Designing a Minibinder Against a Topoisomerase Surface

The target was a DNA topoisomerase (ATP-hydrolyzing) from Enhygromyxa salina, shown here as a sequence that may be a single domain of the protein. Type II enzymes of this family pass one DNA duplex through a break in another.

Target sequence: MQWCDYAHHRAAPEVTSFCNLMRTHDGGSHVKGFMRGTRDVLRRTFEVADQDELDELTRGLCAVVSVNLIDPAYGAPTKDLLKNPEAHTLVRRAVIDGLSEALAAQPALFEALTKRLADNADESPD

The site posed a mixed chemical problem. Its helices offered nonpolar side chains such as Leu90, Val91 and Leu109 beside very small residues such as Ala94 and Gly98. Its strand from Cys62 to Asn68 was largely nonpolar too, but a strand also carries backbone polar groups that need hydrogen-bonding partners. Charged residues, among them Glu14, Arg59, Arg93 and Asp97, were scattered between these patches. A binder therefore had to cover greasy surface without stranding polar or charged groups.

The binder was a minibinder of 83 residues, and its starting version had no confidently predicted pose on the target.

Starting binder sequence: DDDDDDDDDVEGVMIGFSFDDDDGDIVLMFKFDVTVDGRTVTVRVIIFFMLKTSDENEERRARNRKELFSIMEKELEKLKKRQ

A model of the two together, with the target as the first chain:
């Protein structure tokens, strides 16, 4: 019911995922692709060097990742965990292309994330 | 298959953008059609950034979560209609 069943995840990204319109409660390859693609874009776009900055850029992020696959492979009959390796690649690419374009085309988004970094990195710049 | 959507322009198409002046909350929605082994696979990614600058208000966080779920439900409904 609650968006955070884990106290440890209160600062981490919340990713809700689906495969063929069915909830994948444990995530899987598509969620991993989303996280990798998001970090790839943010690292490149904002030229961040360490994980703390990436964590700050993704703090409070909420996302829905939905894939439609012809031949889904799950970790169990409950379909809670998606294992298709192509889902990782496909979602990672989708995020890199889409988020990069959004950042380039939407000054408000870019500025909001830049401000987040400035507020977090109160030490020496560089 | 000759799918130029998979090359550049169509895969990155943002189908929704929202910016909340008060909180800087941002909603992005993308749709990708990608070819794998000659078959088209649809990927839909919805990203919602809750850009909390200093607001620890539980009521505001609950509102943002509710808005995210509403957006998710609408997008999943659109996906079902295209099936």
């Amino acid at each position: 019911m609650q968006w955070c069943d884990y106290a440890h995840h209160r600062a981490a990204p919340e990713v809700t995922s689906f495969c063929n319109l069915m909830r994948t409660h444990d995530g899987g390859s598509h969620v991993k692709g989303f996280m990798r693609g998001t970090r790839d874009v943010l690292r490149r776009t904002f030229e961040v060097a360490d994980q703390d900055e990436l964590d700050e850029l993704t703090r409070g992020l909420c996302a829905v990742v939905s894939v439609n696959l012809i031949d889904p492979a799950y970790g169990a009959p409950t379909k809670d965990l998606l294992k298709n390796p192509e889902a990782h690649t496909l979602v990672r690419r989708a995020v890199i292309d889409g988020l990069s374009e959004a950042l380039a085309a939407q000054p408000a988004l870019f500025e909001a994330l830049t401000k987040r970094l400035a507020d977090n990195a109160d030490e020496s710049p560089d | 298959d000759d799918d130029d959507d998979d090359d550049d322009d169509v895969e990155g198409v943002m189908i929704g953008f929202s910016f909340d002046d008060d909180d800087g909350d941002i909603v992005l929605m993308f749709k990708f059609d990608v070819t794998v082994d000659g078959r088209t696979v649809t990927v839909r990614v919805i990203i919602f950034f809750m850009l909390k600058t200093s607001d620890e208000n539980e009521e505001r966080r609950a509102r943002n979560r509710k808005e995210l779920f509403s957006i998710m439900e609408k997008e999943l409904e659109k996906l079902k209609k295209r099936q």

Every structure and every verdict on binding below was computed by a model; none was measured. Each mutant was compared with the reference, meaning the best design up to that point, and replaced it only if predicted to bind better.

1. The first mutant carried R61Q and R65V, both in the binder's helix 1. Its predicted binding was on par with that of the reference, so the starting design was kept. Glutamine removed the positive charge at position 61, and valine replaced a charged side chain with a nonpolar one at position 65. Neither the old nor the new residues had a confidently modelled position against the target, so no contacts were available to explain the result.

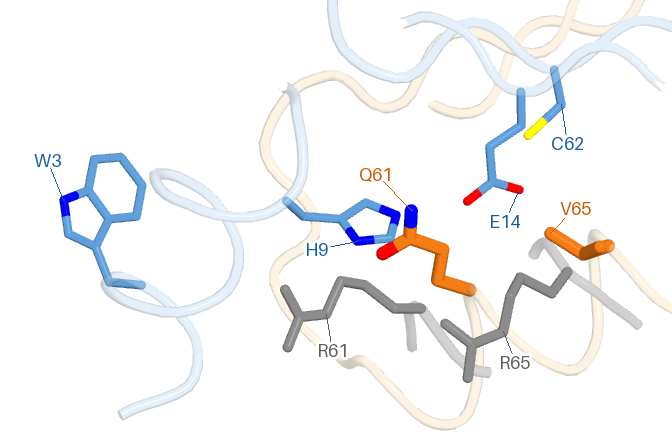
Close-up of R61Q and R65V with target residues Trp3, His9, Glu14 and Cys62; the old side chains are gray, the new ones orange and the target's residues blue. Here and below, any dashes link polar atoms that lie close in one sampled model; some don't hold up in repeat predictions, and the text doesn't count them.

2. The next mutant combined F17T, in the binder's strand 1, with M50P, in the loop after strand 3. Once these were introduced, the binder became a tighter one by prediction, and the mutant became the new reference. The old contacts were unknown for want of a confident pose. In the new model, the binder's Pro50 lay against the target's Gly60, and its backbone hydrogen-bonded to Arg116, while Thr17 had no lasting contact with the target. Proline's rigidity may have suited this loop, but the two mutations were made together and their effects cannot be separated.

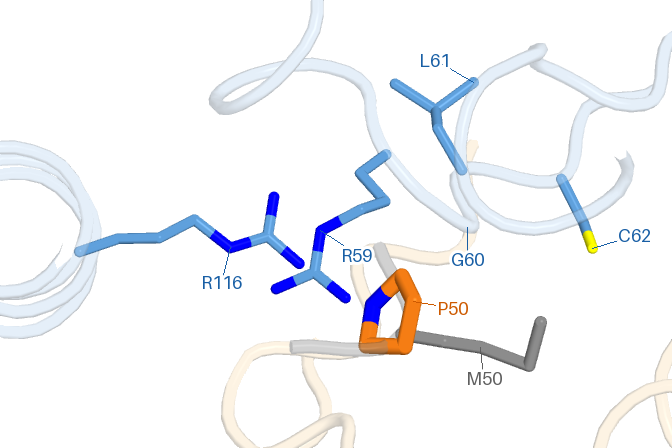
Close-up of M50P with target residues Arg59, Gly60, Leu61, Cys62 and Arg116.

3. In this mutant, R61Q was made alone in helix 1. Predicted binding of the target remained comparable, and the reference stayed as it was. The binder's Arg61 had made only slight contact with the target's His9, Arg10 and Gly60; Gln61 kept only a slight contact with Gly60. Elsewhere, the binder's Met72 came to rest against the target's Ser66. Arg61 had no acidic partner in the reference model, which may be why losing its charge cost little.

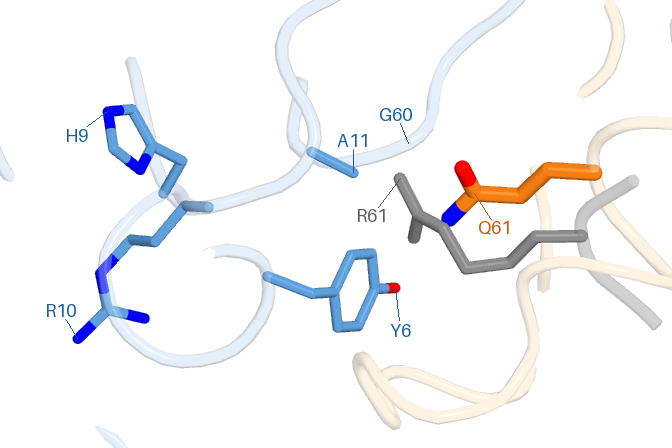
Close-up of R61Q with target residues Tyr6, His9, Arg10, Ala11 and Gly60.

4. Two mutations in the binder's strand 2, F30I and F32L, were made together. With them, the complex was predicted to form far more readily, and the mutant became the reference. Phe30 had packed on the target's Gly98 and Leu99, whereas Ile30 packed on Ala94 and Gly98. Phe32 had packed on Arg93 and Ala94, whereas Leu32 packed on Leu90 and Ala94. The binder also gained a salt bridge from Arg61 to the target's Glu14, and contacts from Val45 to Val65 and from Phe69 to Phe18. It lost contacts from Val34 to Leu90, Val43 to Ala94 and Leu76 to Phe18. The smaller aliphatic side chains may have suited a surface lined with alanine and glycine, though the share due to each is unknown.

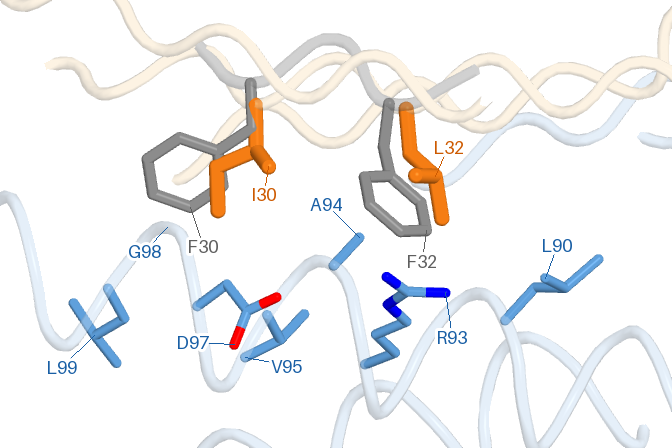
Close-up of F30I and F32L with target residues Leu90, Arg93, Ala94, Val95, Asp97, Gly98 and Leu99.

5. T42K and R44F were introduced together in the binder's strand 3. Swapping them in left the binder a weaker one by prediction, and the reference was retained. Residue 42 kept its backbone-to-backbone hydrogen bonding with the target's Asn68, and Lys42 also packed on that residue. Residue 44 likewise kept its backbone pairing with Ser66. The binder's Met72 gained a contact with Phe18, while its Leu68 lost one with Val64. These small exchanges did not account clearly for the decline.

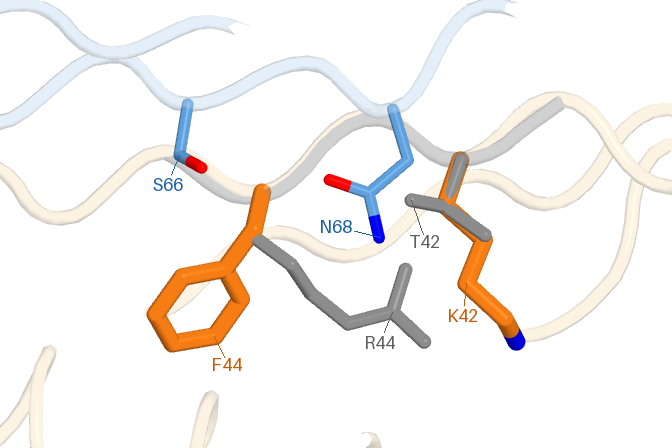
Close-up of T42K and R44F with target residues Ser66 and Asn68.

6. The next mutant carried T42K alone: probably a worse binder, according to the prediction, so the reference did not change. The backbone pairing with the target's Asn68 survived, and the binder's Leu76 gained a contact with Phe18. This mutant showed that T42K was enough by itself to worsen the prediction, leaving the effect of R44F open. One possible reason is that the new positive charge had no acidic partner in the model.

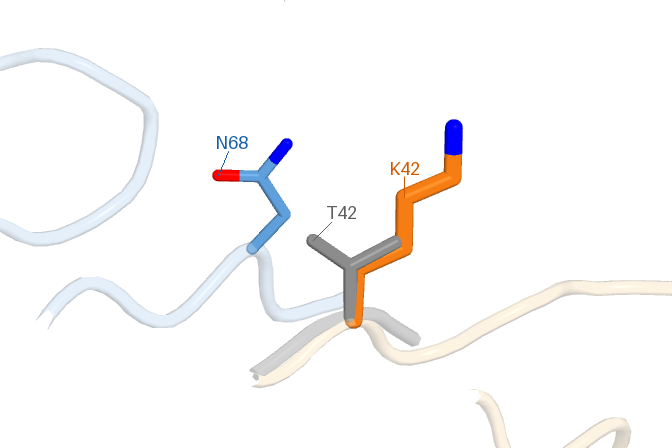
Close-up of T42K with target residue Asn68.

7. F19L changed a residue in a loop of the binder. Predicted binding was on par with that of the reference, which was kept. Phe19 had made only slight contact with the target's Gln106, and so did Leu19. With so little contact at stake, exchanging an aromatic side chain for a smaller aliphatic one probably mattered little.

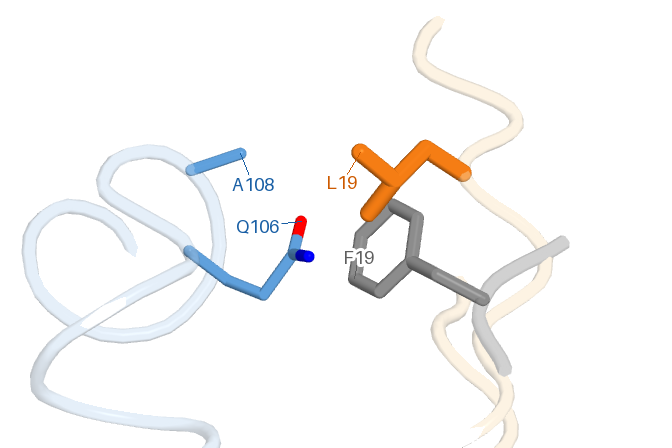
Close-up of F19L with target residues Gln106 and Ala108, the old binder laid onto the new pose.

8. V34Y placed a larger, aromatic side chain in the binder's strand 2. Once it was introduced, the binder became neither tighter nor weaker by prediction, and the reference stood. Val34 had only grazed the target's Leu90, whereas Tyr34 packed on it. At the same time, the binder's Glu58 came close to the target's Glu14, and repulsion between these like charges may have offset the added contact.

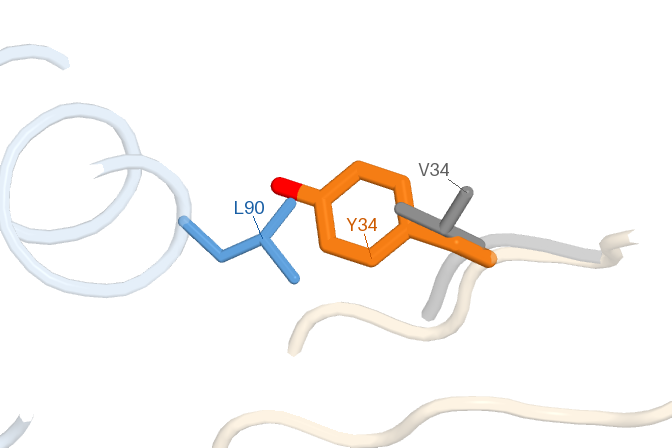
Close-up of V34Y with target residue Leu90.

9. This mutant joined I26V, in strand 2, with D55Y, in a loop. Predicted binding remained comparable, and the reference was not replaced. Val26 kept the packing of Ile26 on the target's Leu109, as might be expected of two similar aliphatic residues. Asp55 had no lasting contact, whereas Tyr55 packed on Arg59 and Gly60. The binder's Arg61 side chain also gained a hydrogen bond to the backbone of the target's Ala12. Why these additions brought no predicted benefit is not evident from the contacts.

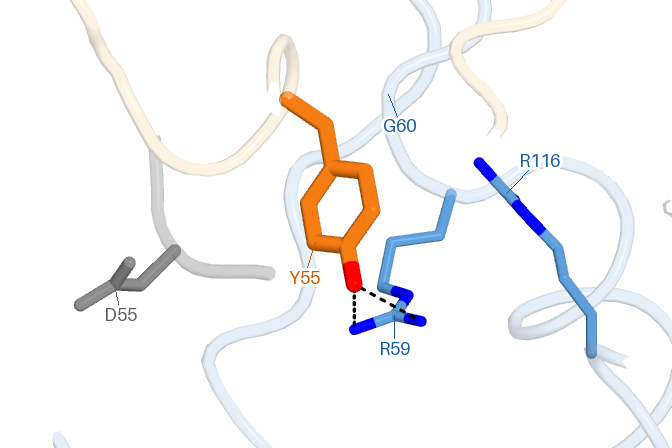
Close-up of D55Y with target residues Arg59, Gly60 and Arg116, the old binder laid onto the new pose.

10. V43S and R44Y were neighboring mutations in strand 3. Upon their introduction, the complex was predicted to form far less readily, and the reference was kept. Val43 had packed on the target's Leu90 and Val91. Ser43 instead packed on Val67, and its side chain hydrogen-bonded to the backbone of Asn68. Tyr44 kept the backbone pairing with Ser66. The binder's Thr42 lost its backbone-to-backbone pairing with Asn68, though its backbone made another hydrogen bond to that residue. Leu68 lost its contact with Cys62, while Val34 gained one with Leu90 and Val41 one with Asn68. Putting a small polar side chain where a nonpolar one had met the helix may have been costly, but R44Y could have contributed.

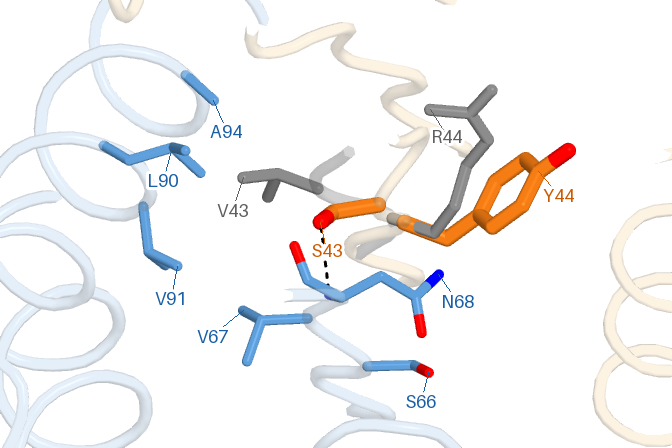
Close-up of V43S and R44Y with target residues Ser66, Val67, Asn68, Leu90, Val91 and Ala94.

11. I15A, in strand 1, was paired with L79N, in helix 1. Swapping them in left a weaker binder by prediction, and the reference remained. Ile15 had made slight contact with the target's Asp97, while Ala15 packed on Ala102. Leu79 had made slight contact with Asn68, while Asn79 had no lasting contact. Both mutations reduced the binder's nonpolar surface, a possible reason for the decline, but neither can be singled out.

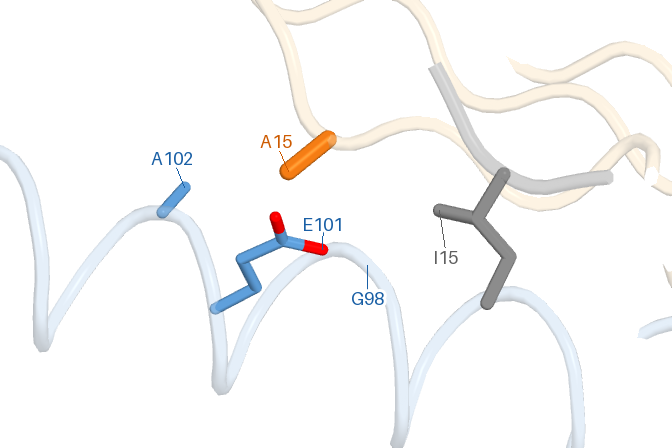
Close-up of I15A with target residues Gly98, Glu101 and Ala102, the old binder laid onto the new pose.

12. F19N put a polar residue in the loop at position 19: probably a neutral change, according to the prediction, and the reference was kept. The slight contact of Phe19 with the target's Gln106 disappeared, but the binder's Ile15 now packed on Gln106. As with F19L, little contact had been at stake.

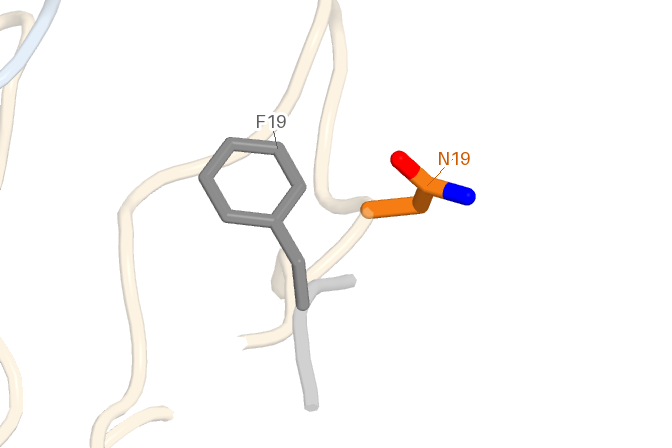
Close-up of F19N, with no target residue close enough to be drawn.

13. F19W, in the same loop, was combined with R44Q, in strand 3. Predicted binding was worse than that of the reference, which was retained. Trp19 had no lasting contact with the target, and Gln44 kept the backbone pairing with Ser66. The binder's Leu51 gained a contact with Leu113, but its Glu58 came near the target's Glu14, which has the same charge. That repulsion may have contributed; the contacts do not show which mutation was responsible.

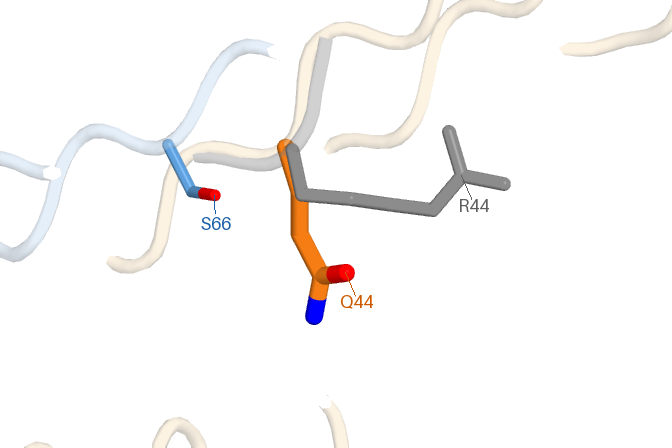
Close-up of R44Q with target residue Ser66.

14. L32K replaced an aliphatic residue in strand 2 with a charged one. Once it was introduced, the binder became a tighter one by prediction, and this mutant became the reference. Leu32 had packed on the target's Leu90 and Ala94; Lys32 kept only the contact with Ala94. Elsewhere, the binder's Thr42 side chain gained a hydrogen bond to the backbone of Asn68, Val43 packed on Ala94, and Leu51 packed on Leu113. Lysine has a long nonpolar stretch as well as a charge, so it may have covered alanine while its charged end stayed in water. No salt bridge was seen in the model.

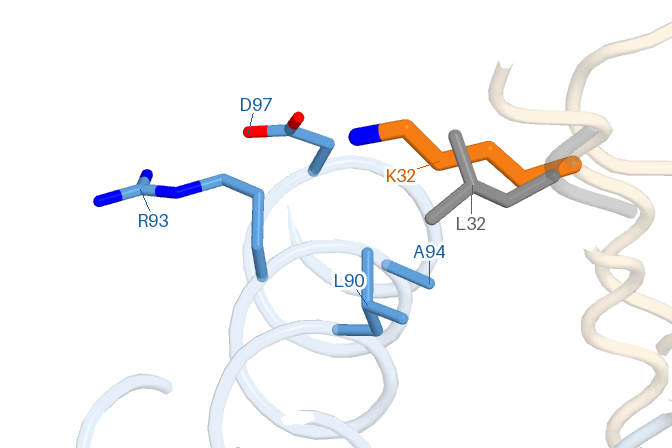
Close-up of L32K with target residues Leu90, Arg93, Ala94 and Asp97.

15. V41I and R44F were introduced together in strand 3. Predicted binding of the target deteriorated greatly, and the reference was kept. Val41 had packed on the target's Ile70; Ile41 packed on both Ile70 and Leu90. Phe44 kept the backbone pairing with Ser66, and the binder's Leu28 gained a contact with Leu99. However, the Thr42 side chain lost its hydrogen bonds to Asn68, and Leu51 lost its contact with Leu113. The lost hydrogen bonds may explain part of the decline, but the two mutations were not separated.

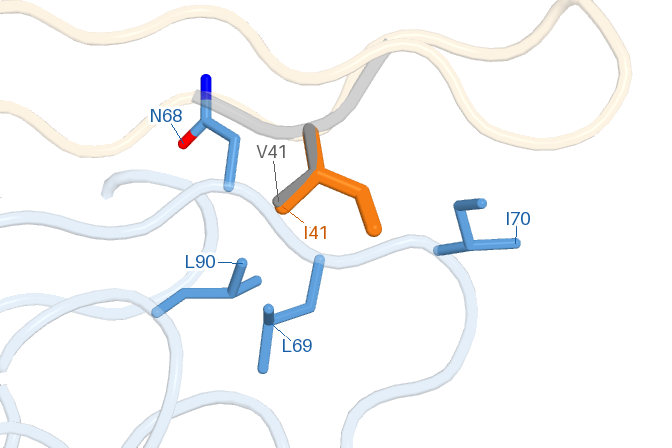
Close-up of V41I with target residues Asn68, Leu69, Ile70 and Leu90.

16. F48Y, in strand 3, was combined with M72F, in helix 1. Upon their introduction, the complex was predicted to form as readily as before, and the reference did not change. Tyr48 kept both the backbone pairing with the target's Cys62 and the packing on it. Phe72 kept the contacts of Met72 with Phe18, Val64 and Ser66. The binder's Phe69 gained a contact with Val64, while contacts from Val43 to Ala94, Phe49 to Leu113 and Arg65 to Glu14 were lost. The preserved contacts at both altered positions may explain why the prediction barely moved.

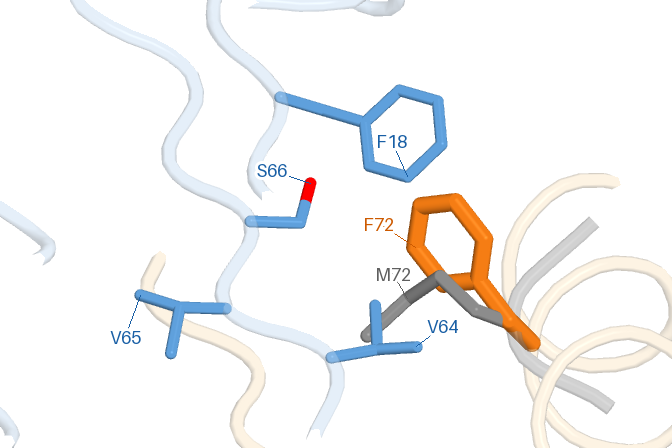
Close-up of M72F with target residues Phe18, Val64, Val65 and Ser66.

The best design overall was the mutant that introduced L32K. Relative to the starting binder it carried F17T, F30I, F32K and M50P; it was predicted to bind far better, in a confidently modelled pose.

Final binder sequence: DDDDDDDDDVEGVMIGTSFDDDDGDIVLMIKKDVTVDGRTVTVRVIIFFPLKTSDENEERRARNRKELFSIMEKELEKLKKRQ

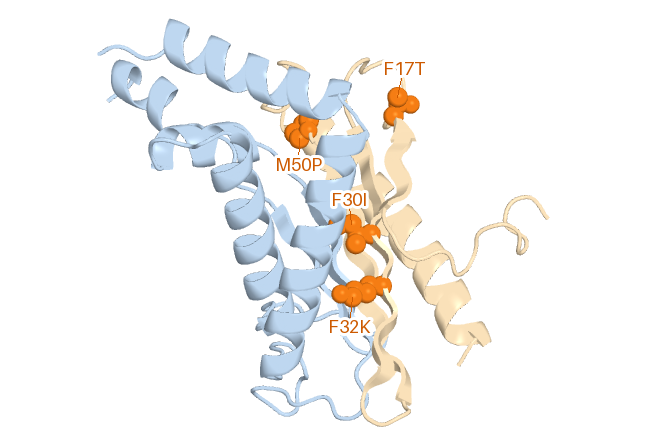
The whole final complex, with the target in pale blue, the binder in pale orange and the side chains that differ from the start as orange spheres.

What this target wants from a binder, as far as the predictions go, is first a strand that pairs with its own. The binder's strand 3 did this through backbone hydrogen bonds from Thr42, Arg44, Ile46 and Phe48 to Asn68, Ser66, Val64 and Cys62. The predictions favored threonine at position 42, where lysine was worse even alone. At position 44, phenylalanine, tyrosine and glutamine appeared only in weaker mutants, always beside another mutation, so keeping arginine is a cautious choice.

Next, the target's helices call for nonpolar side chains of fitting size. Isoleucine at position 30 faced Ala94 and Gly98, and valine at 43 faced Leu90, Val91 and Ala94; serine at 43 is best avoided, though it was tested only alongside R44Y. At position 32, lysine was favored over leucine. Phe49 and Leu51 covered Leu113, and Pro50 sat against Gly60 and Leu61. On helix 1, Leu68, Phe69 and Met72 covered the nonpolar face around Phe18 and Val64, where phenylalanine at 72 also appeared tolerable.

Finally, charges should meet their opposites. In the final model, Arg61 and Arg65 formed salt bridges with Glu14, and Asp55 and Glu56 with Arg59. Their value remains uncertain, since R61Q was neutral before that bridge had formed and D55Y was neutral alongside I26V. Acidic groups near Glu14 are a reasonable thing to avoid, while position 19 offers freedom, with leucine and asparagine both predicted to be neutral.